# Fitting a minibinder to a nucleotidyltransferase domain

The surface covered by this binder ran from one helical patch to another, across the strands between them, and mixed aromatic rings with acidic side chains. It belonged to our target, a polymerase beta nucleotidyltransferase domain-containing protein.

Target sequence: MLFSVEEIKKRVKPVAEKYEIPVVYIFGSYARNEATNESDIDFLVETKGMPESNYWVLYGEFFEELKEAMDHDIDLVEMEALTEQHLTNYQKQFLEKMMEERIKVFEK

Starting binder, 69 residues: SLMAELKSKLAKAKTKAQYQELVKLALEAAEAVKKSDPKESKEFTAIAIKAKLQVKLIEMFPDPNNPNQ

The predicted pose of the binder on its target:
């Protein structure tokens, strides 16, 4: 099933609100309008709102609820993981492409 | 504990093969405790997700001098 950006926004909103996610983007083939029925949906999120004491549980729950809401395979990338000081060359290349192509699908 | 071991392995992993093994171990652990400890299962799922991202990054941007890392 191919999702429009508007359908992605509609499905993301209740999950992002539940977990108090500040912003969600898509990137990859969906953002480039090159997706097929077999493409995963690539999400970029900020997780600053997740309490440190419960972070791992909340991140796992958020992933599973987002996957269920989309009824589709997804990938999930944290913005916070990309600001670490020891990015490899391939992580830097990934960041550049993602920042060029990303489309915002939710903002608090 | 297994949780602590897998989190440590995630922090120390460097190669595609190491991340792929972590994805497998974390998903197996998540399933094994899914009914008995659903919160722990979600933590294992989070480990698997983070490891899977690293595999994807390595596959998308291979080192030309070491393409199988």
């Amino acid at each position: 099933m191919l999702f429009s950006v508007e359908e992605i926004k509609k499905r993301v909103k209740p999950v992002a609100e539940k977990y108090e996610i500040p912003v969600v983007y898509i990137f990859g083939s969906y953002a480039r309008n090159e997706a097929t029925n077999e493409s995963d949906i690539d999400f970029l999120v900020e997780t600053k709102g997740m309490p440190e004491s419960n972070y791992w549980v909340l991140y796992g729950e958020f992933f599973e609820e987002l996957k269920e809401a989309m009824d589709h395979d997804i990938d999930l990338v944290e913005m916070e993981a990309l600001t670490e000081q020891h990015l490899t060359n391939y992580q830097k290349q990934f960041l550049e492409k993602m920042m060029e192509e990303r489309i915002k699908v939710f903002e608090k | 504990s297994l949780m602590a071991e897998l989190k440590s392995k995630l922090a120390k992993a460097k190669t595609k093969a190491q991340y792929q093994e972590l994805v497998k171990l974390a998903l197996e652990a998540a399933e094994a405790v899914k009914k008995s400890d659903p919160k722990e299962s979600k933590e294992f799922t989070a480990i698997a997700i983070k490891a899977k991202l690293q595999v994807k990054l390595i596959e998308m941007f291979p080192d030309p001098n070491n393409p199988n890392q």

The binder met that surface mainly through its third helix. Each trial mutated the working design, meaning the best binder so far, and was compared with it. The structures, and every verdict on whether binding rose, fell or held, came from computation rather than measurement.

## 1. Q54->R

With Q54->R in the third helix, binding was predicted to weaken. Glutamine had only grazed target Q91, whereas arginine formed a salt bridge with target E84. Binder K42 lost contact with target V57, but the contacts offered no clear explanation. The starting design stayed.

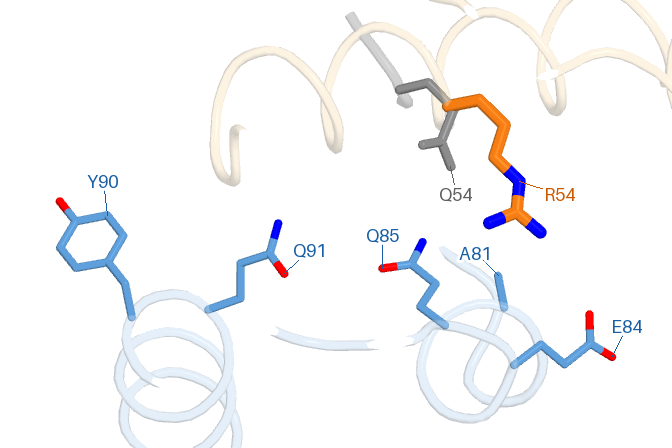
Q54->R is shown near target E84 and Q91, with the old side chain gray, the new one orange and target residues blue. Each close-up shows one of several predicted models, with close polar atoms joined by dashes; a bond that most other predictions lack is treated as absent in the text.

## 2. K42->S

Put simply, K42->S made the modelled binder stick far more tightly. This third-helix lysine had lain across target V57, G60, E61 and E64, forming a salt bridge with the last. Serine hydrogen-bonded to that same glutamate, and binder K39 gained a salt bridge with target E61. A short polar group may have fitted better and left room for its neighbour. This became the working design.

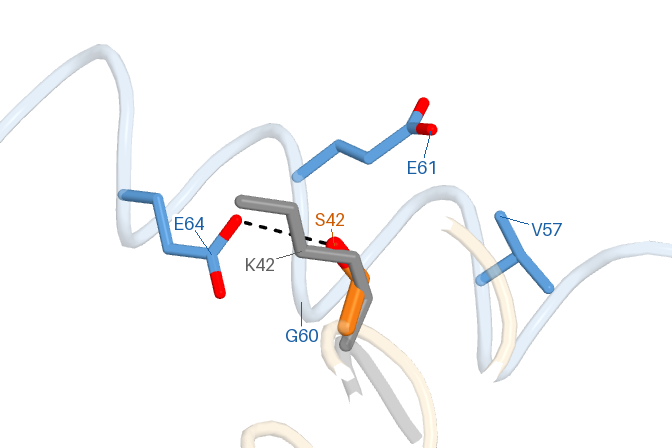
K42->S is shown with target V57, G60, E61 and E64.

## 3. M3->I, Y19->F and I49->V

Basically, M3->I, Y19->F and I49->V pushed predicted binding upward. Positions 3 and 19, in the first and second helices, made no steady target contact before or after. Valine at 49 rested on target Y59 and F63, as isoleucine had, and binder F61 picked up target Q93. No single mutation could take the credit, and all three were carried forward.

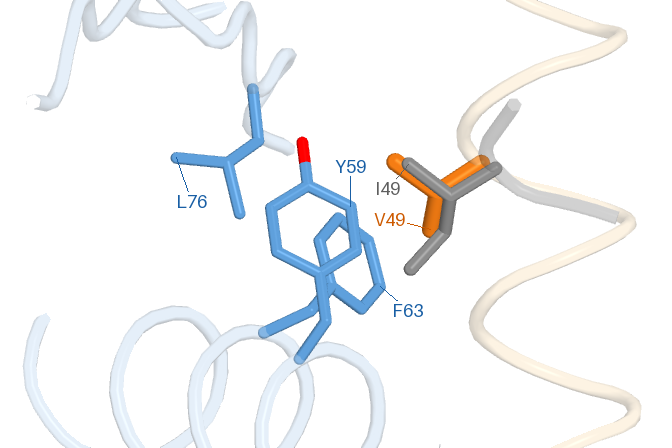
I49->V is shown beside target Y59, F63 and L76.

## 4. E43->D, I47->A and K56->R

Together, E43->D, I47->A and K56->R were likely a large setback. The shorter acid at 43 no longer reached target W56, though alanine at 47 still touched it. Arginine kept the salt bridges to target D42 and D75, while binder K50 lost its hydrogen bond to target Y55. Thinner packing around the tryptophan may have contributed, and the set was dropped.

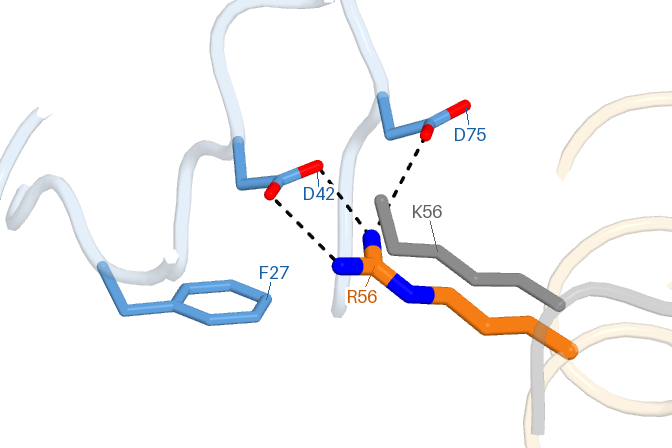
K56->R is shown with target F27, D42 and D75.

## 5. S42->R

When S42->R was introduced, computed binding weakened. Arginine spread over the target helix much as lysine had, giving up the hydrogen bond to target E64, and binder K39 lost its bridge to target E61. A long side chain again seemed unwelcome, so serine stayed.

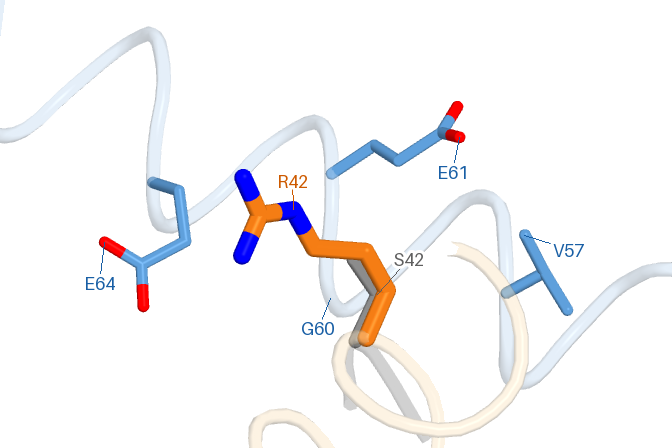
S42->R is shown against target V57, G60, E61 and E64.

## 6. K50->Y, Q54->K and L57->Q

In short, K50->Y, Q54->K and L57->Q made the binder stick far less tightly in the prediction, and its pose changed. Tyrosine still lay against target Y55, W56 and Y59, but lacked lysine's hydrogen bond to target Y55 and salt bridge to target E78. The new K54 paired with that acid instead, and position 57 left target F94 for V77 and the E78 backbone. These replacements apparently did not compensate, and none was kept.

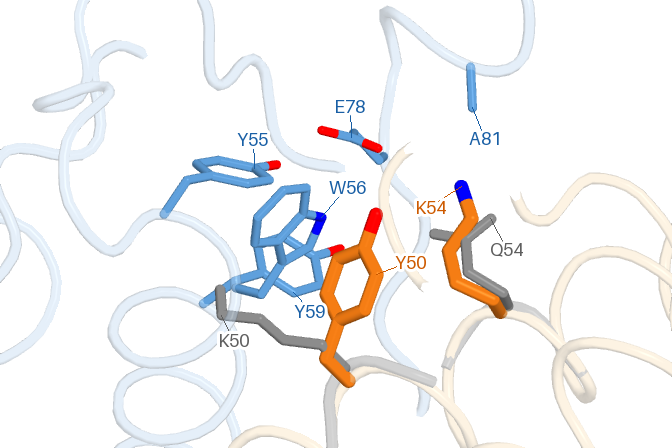
K50->Y and Q54->K are shown near target Y55, W56, Y59 and E78, with the old binder laid onto the new pose.

## 7. L10->F, I47->S and K56->R

The combination of L10->F, I47->S and K56->R drove predicted binding sharply downward. Position 10 lost its faint touch on target W56, and serine at 47 only brushed the ring that isoleucine had pressed against. Arginine preserved the bridges to target D42 and D75. Lost hydrophobic cover was one plausible cause, and the set was discarded.

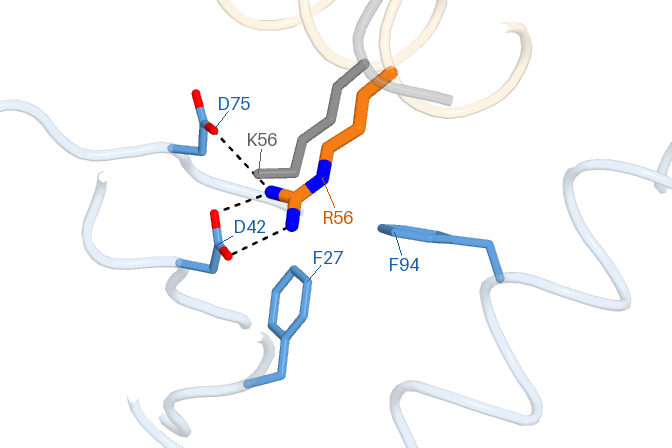
K56->R is shown among target F27, D42, D75 and F94.

## 8. L10->D, K56->Y and P62->Q

As a group, L10->D, K56->Y and P62->Q were likely a major step backward. Aspartate at 10 still skimmed target W56, but loop position 62 slipped away from target Y90, and tyrosine gave up the salt bridges to target D42 and D75. Removing a positive charge beside those acids may have hurt. The working design stood.

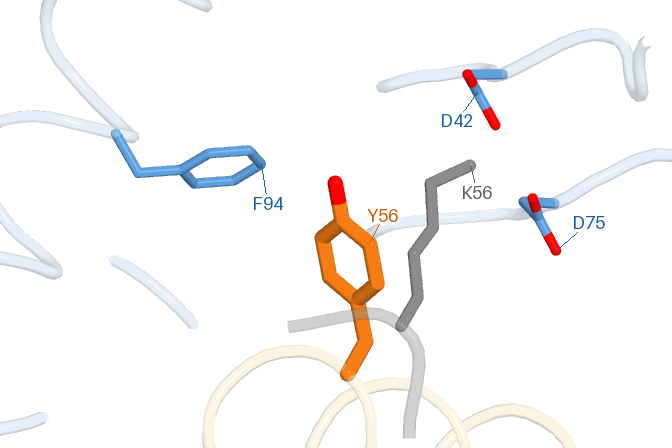
K56->Y is shown with target D42, D75 and F94.

## 9. I47->V

With I47->V, binding was expected to stay about the same. Valine, one carbon smaller but still branched and hydrophobic, kept the contact with target W56, which seemed to be enough. With nothing gained, isoleucine remained.

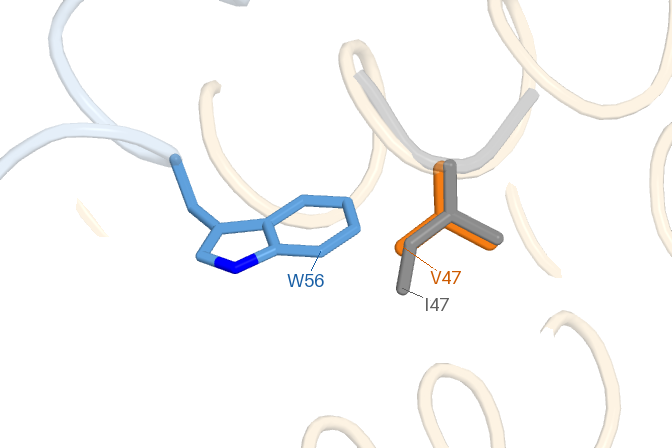
I47->V is shown beside target W56.

## 10. S42->G

Put plainly, S42->G greatly loosened the binder's predicted hold. Glycine could not supply serine's hydrogen bond to target E64, and the bridges from binder K39 to target E61 and binder K52 to target D40 also disappeared. Smallness alone evidently did not suffice, and glycine may also have destabilized the helix. Serine was retained.

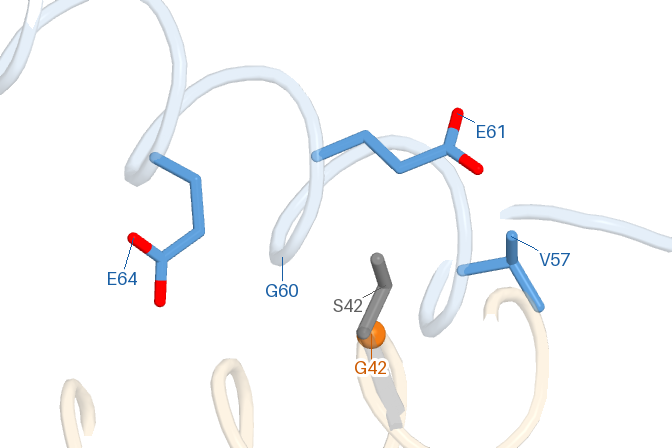
S42->G is shown with target V57, G60, E61 and E64.

## 11. A46->L

A46->L sent computed binding steeply downward and was rejected. Alanine had nestled against target W56 and Y59, where leucine probably had too little room. That remained an inference, because the mutant could not be placed reliably on the target.

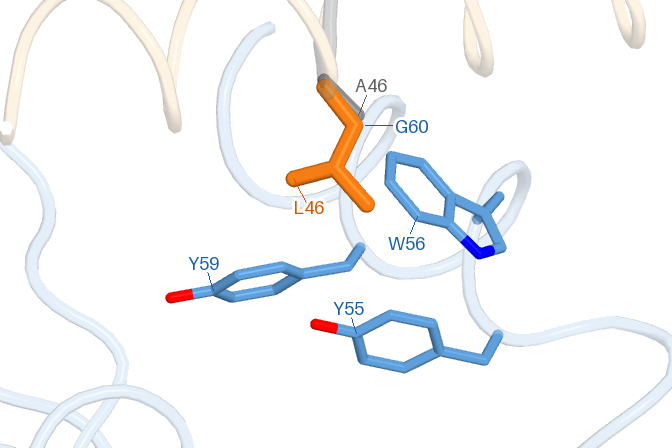
A46->L is shown near target Y55, W56, Y59 and G60.

## 12. K7->F

K7->F was likely a setback. Both side chains reached from the first helix to target W56, but with phenylalanine, binder K39 and K52 lost their bridges to target E61 and D40, respectively. The rigid ring may have nudged the interface, and lysine stayed.

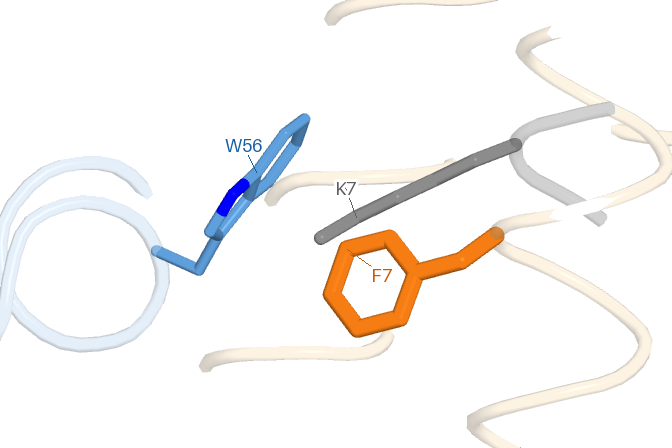
K7->F is shown next to target W56.

## 13. L10->A, K50->R and Q69->L

Once L10->A, K50->R and Q69->L were introduced, predicted binding weakened greatly. Positions 10 and 69 lost only glancing contacts. Arginine kept target W56 and the bridge to E78, but let go of target Y55 and Y59. Charge alone might not have been enough at 50, although that mutation was not isolated. All three were dropped.

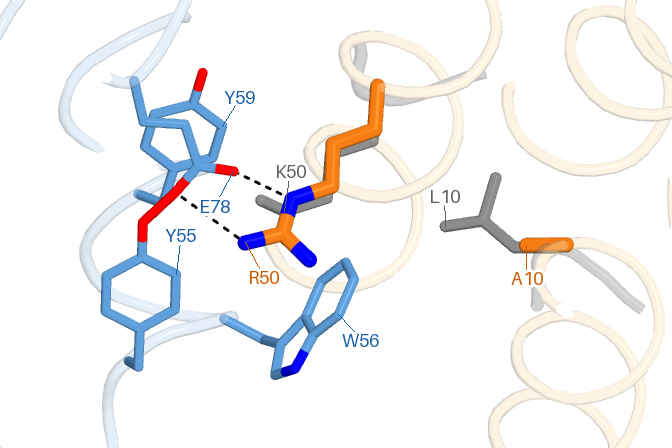
K50->R and L10->A are shown with target Y55, W56, Y59 and E78.

## 14. L53->A

Put simply, L53->A made the modelled binder stick more tightly. Alanine still touched V77 on a target strand, while binder V49, K56 and L57 gained contacts with target L76, F27 and A81, respectively. Losses included binder K56's bridge to target D75 and binder L57's contact with target F94. Less bulk perhaps let the helix settle closer, and this became the working design.

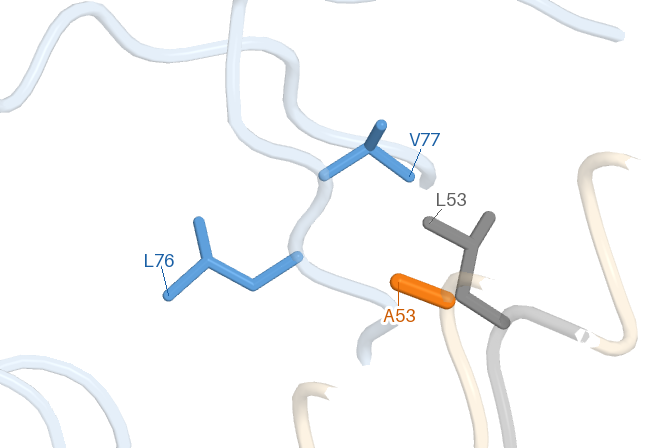
L53->A is shown beside target L76 and V77.

## 15. P62->F

Basically, P62->F moved predicted binding nowhere. The loop exchanged proline's packing against target F94 for a backbone hydrogen bond to target Y90. Binder K56 regained target D75, while binder L57, M60 and F61 shed contacts. Gains and losses seemed to cancel, so proline stayed.

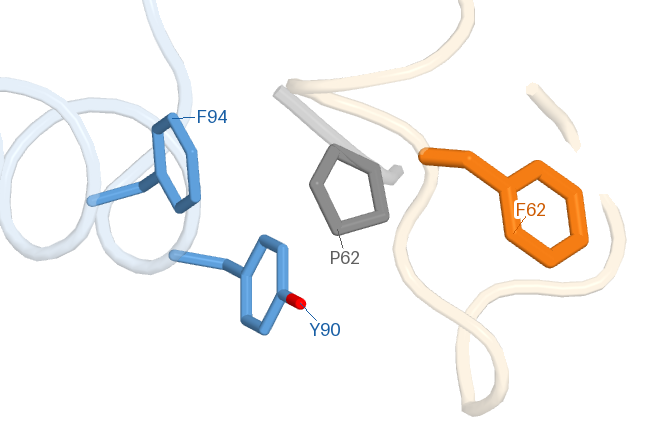
P62->F is shown with target Y90 and F94.

## 16. K7->R, L10->F and I47->R

K7->R, L10->F and I47->R were likely a change for the worse. All three positions had leaned on target W56, and afterward only 47 did. Binder E43 also lost target V57. Uncovering the tryptophan was a plausible cost, and the set was left behind.

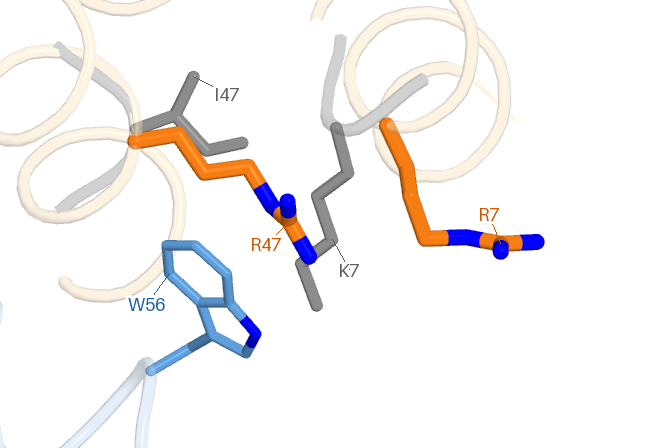
I47->R and K7->R are shown around target W56.

## 17. P64->Q

With P64->Q in the binder's closing loop, computed binding held about level. Glutamine met target Y90 as proline had, suggesting a tolerant contact, although binder K56 lost target F27. The mutation was not adopted.

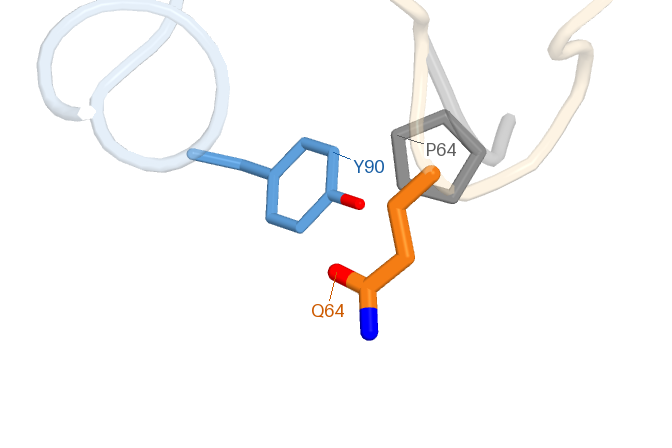
P64->Q is shown beside target Y90.

## 18. E43->Q

In short, E43->Q left the binder predicted to stick much as before. Glutamine, similar in length but neutral, preserved the packing against target W56 and V57, so the charge appeared dispensable. The working design kept glutamate.

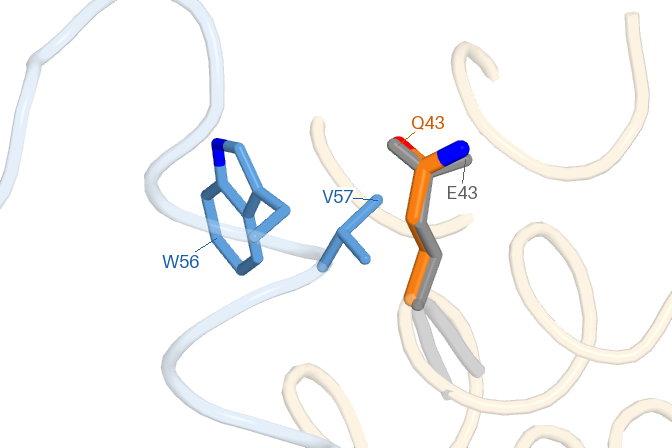
E43->Q is shown with target W56 and V57.

## 19. P62->L

P62->L pushed modelled binding neither up nor down to any clear degree. Leucine left target F94 and merely grazed Y90. Binder K56 recovered its bridge to target D75, but binder K52 lost its own to target D40, and some nearby packing went too. It looked like another even trade, and proline remained.

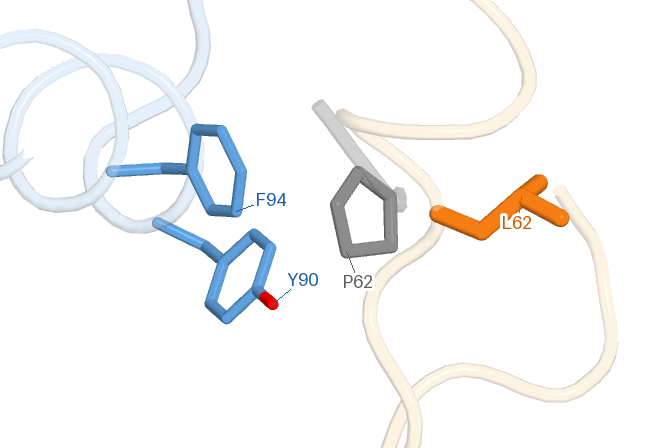
P62->L is shown near target Y90 and F94.

## What the target wanted

The best design overall carried M3->I, Y19->F, K42->S, I49->V and L53->A. It had a confidently modelled interface and was predicted to bind far better than the start.

Final binder: SLIAELKSKLAKAKTKAQFQELVKLALEAAEAVKKSDPKESSEFTAIAVKAKAQVKLIEMFPDPNNPNQ

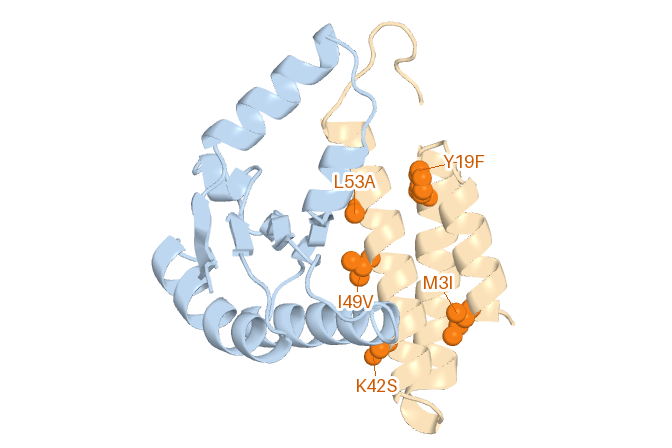
The final complex is shown with the target pale blue, the binder pale orange and the side chains changed from the start as orange spheres.

The predictions favored a third helix with small side chains at close approaches: serine at 42 to hydrogen-bond with target E64, alanine at 46 against target W56 and Y59, and alanine at 53 over target V77. They also favored keeping target W56 surrounded by binder K7, L10, glutamate or glutamine at 43, and isoleucine or valine at 47.

Lysines at binder positions 39, 50, 52 and 56 answered the target's acids, though the evidence for them came from contacts and combined mutations. Binder V49 covered target Y59 and F63, and binder F61 lay among target L82, L87, F94 and L95, while loop positions 62 and 64 tolerated the replacements tried. The predictions argued against glycine or long basic residues at 42, leucine's bulk at 46 or 53, phenylalanine at 7, and combinations that uncovered target W56 or replaced binder K50 or K56.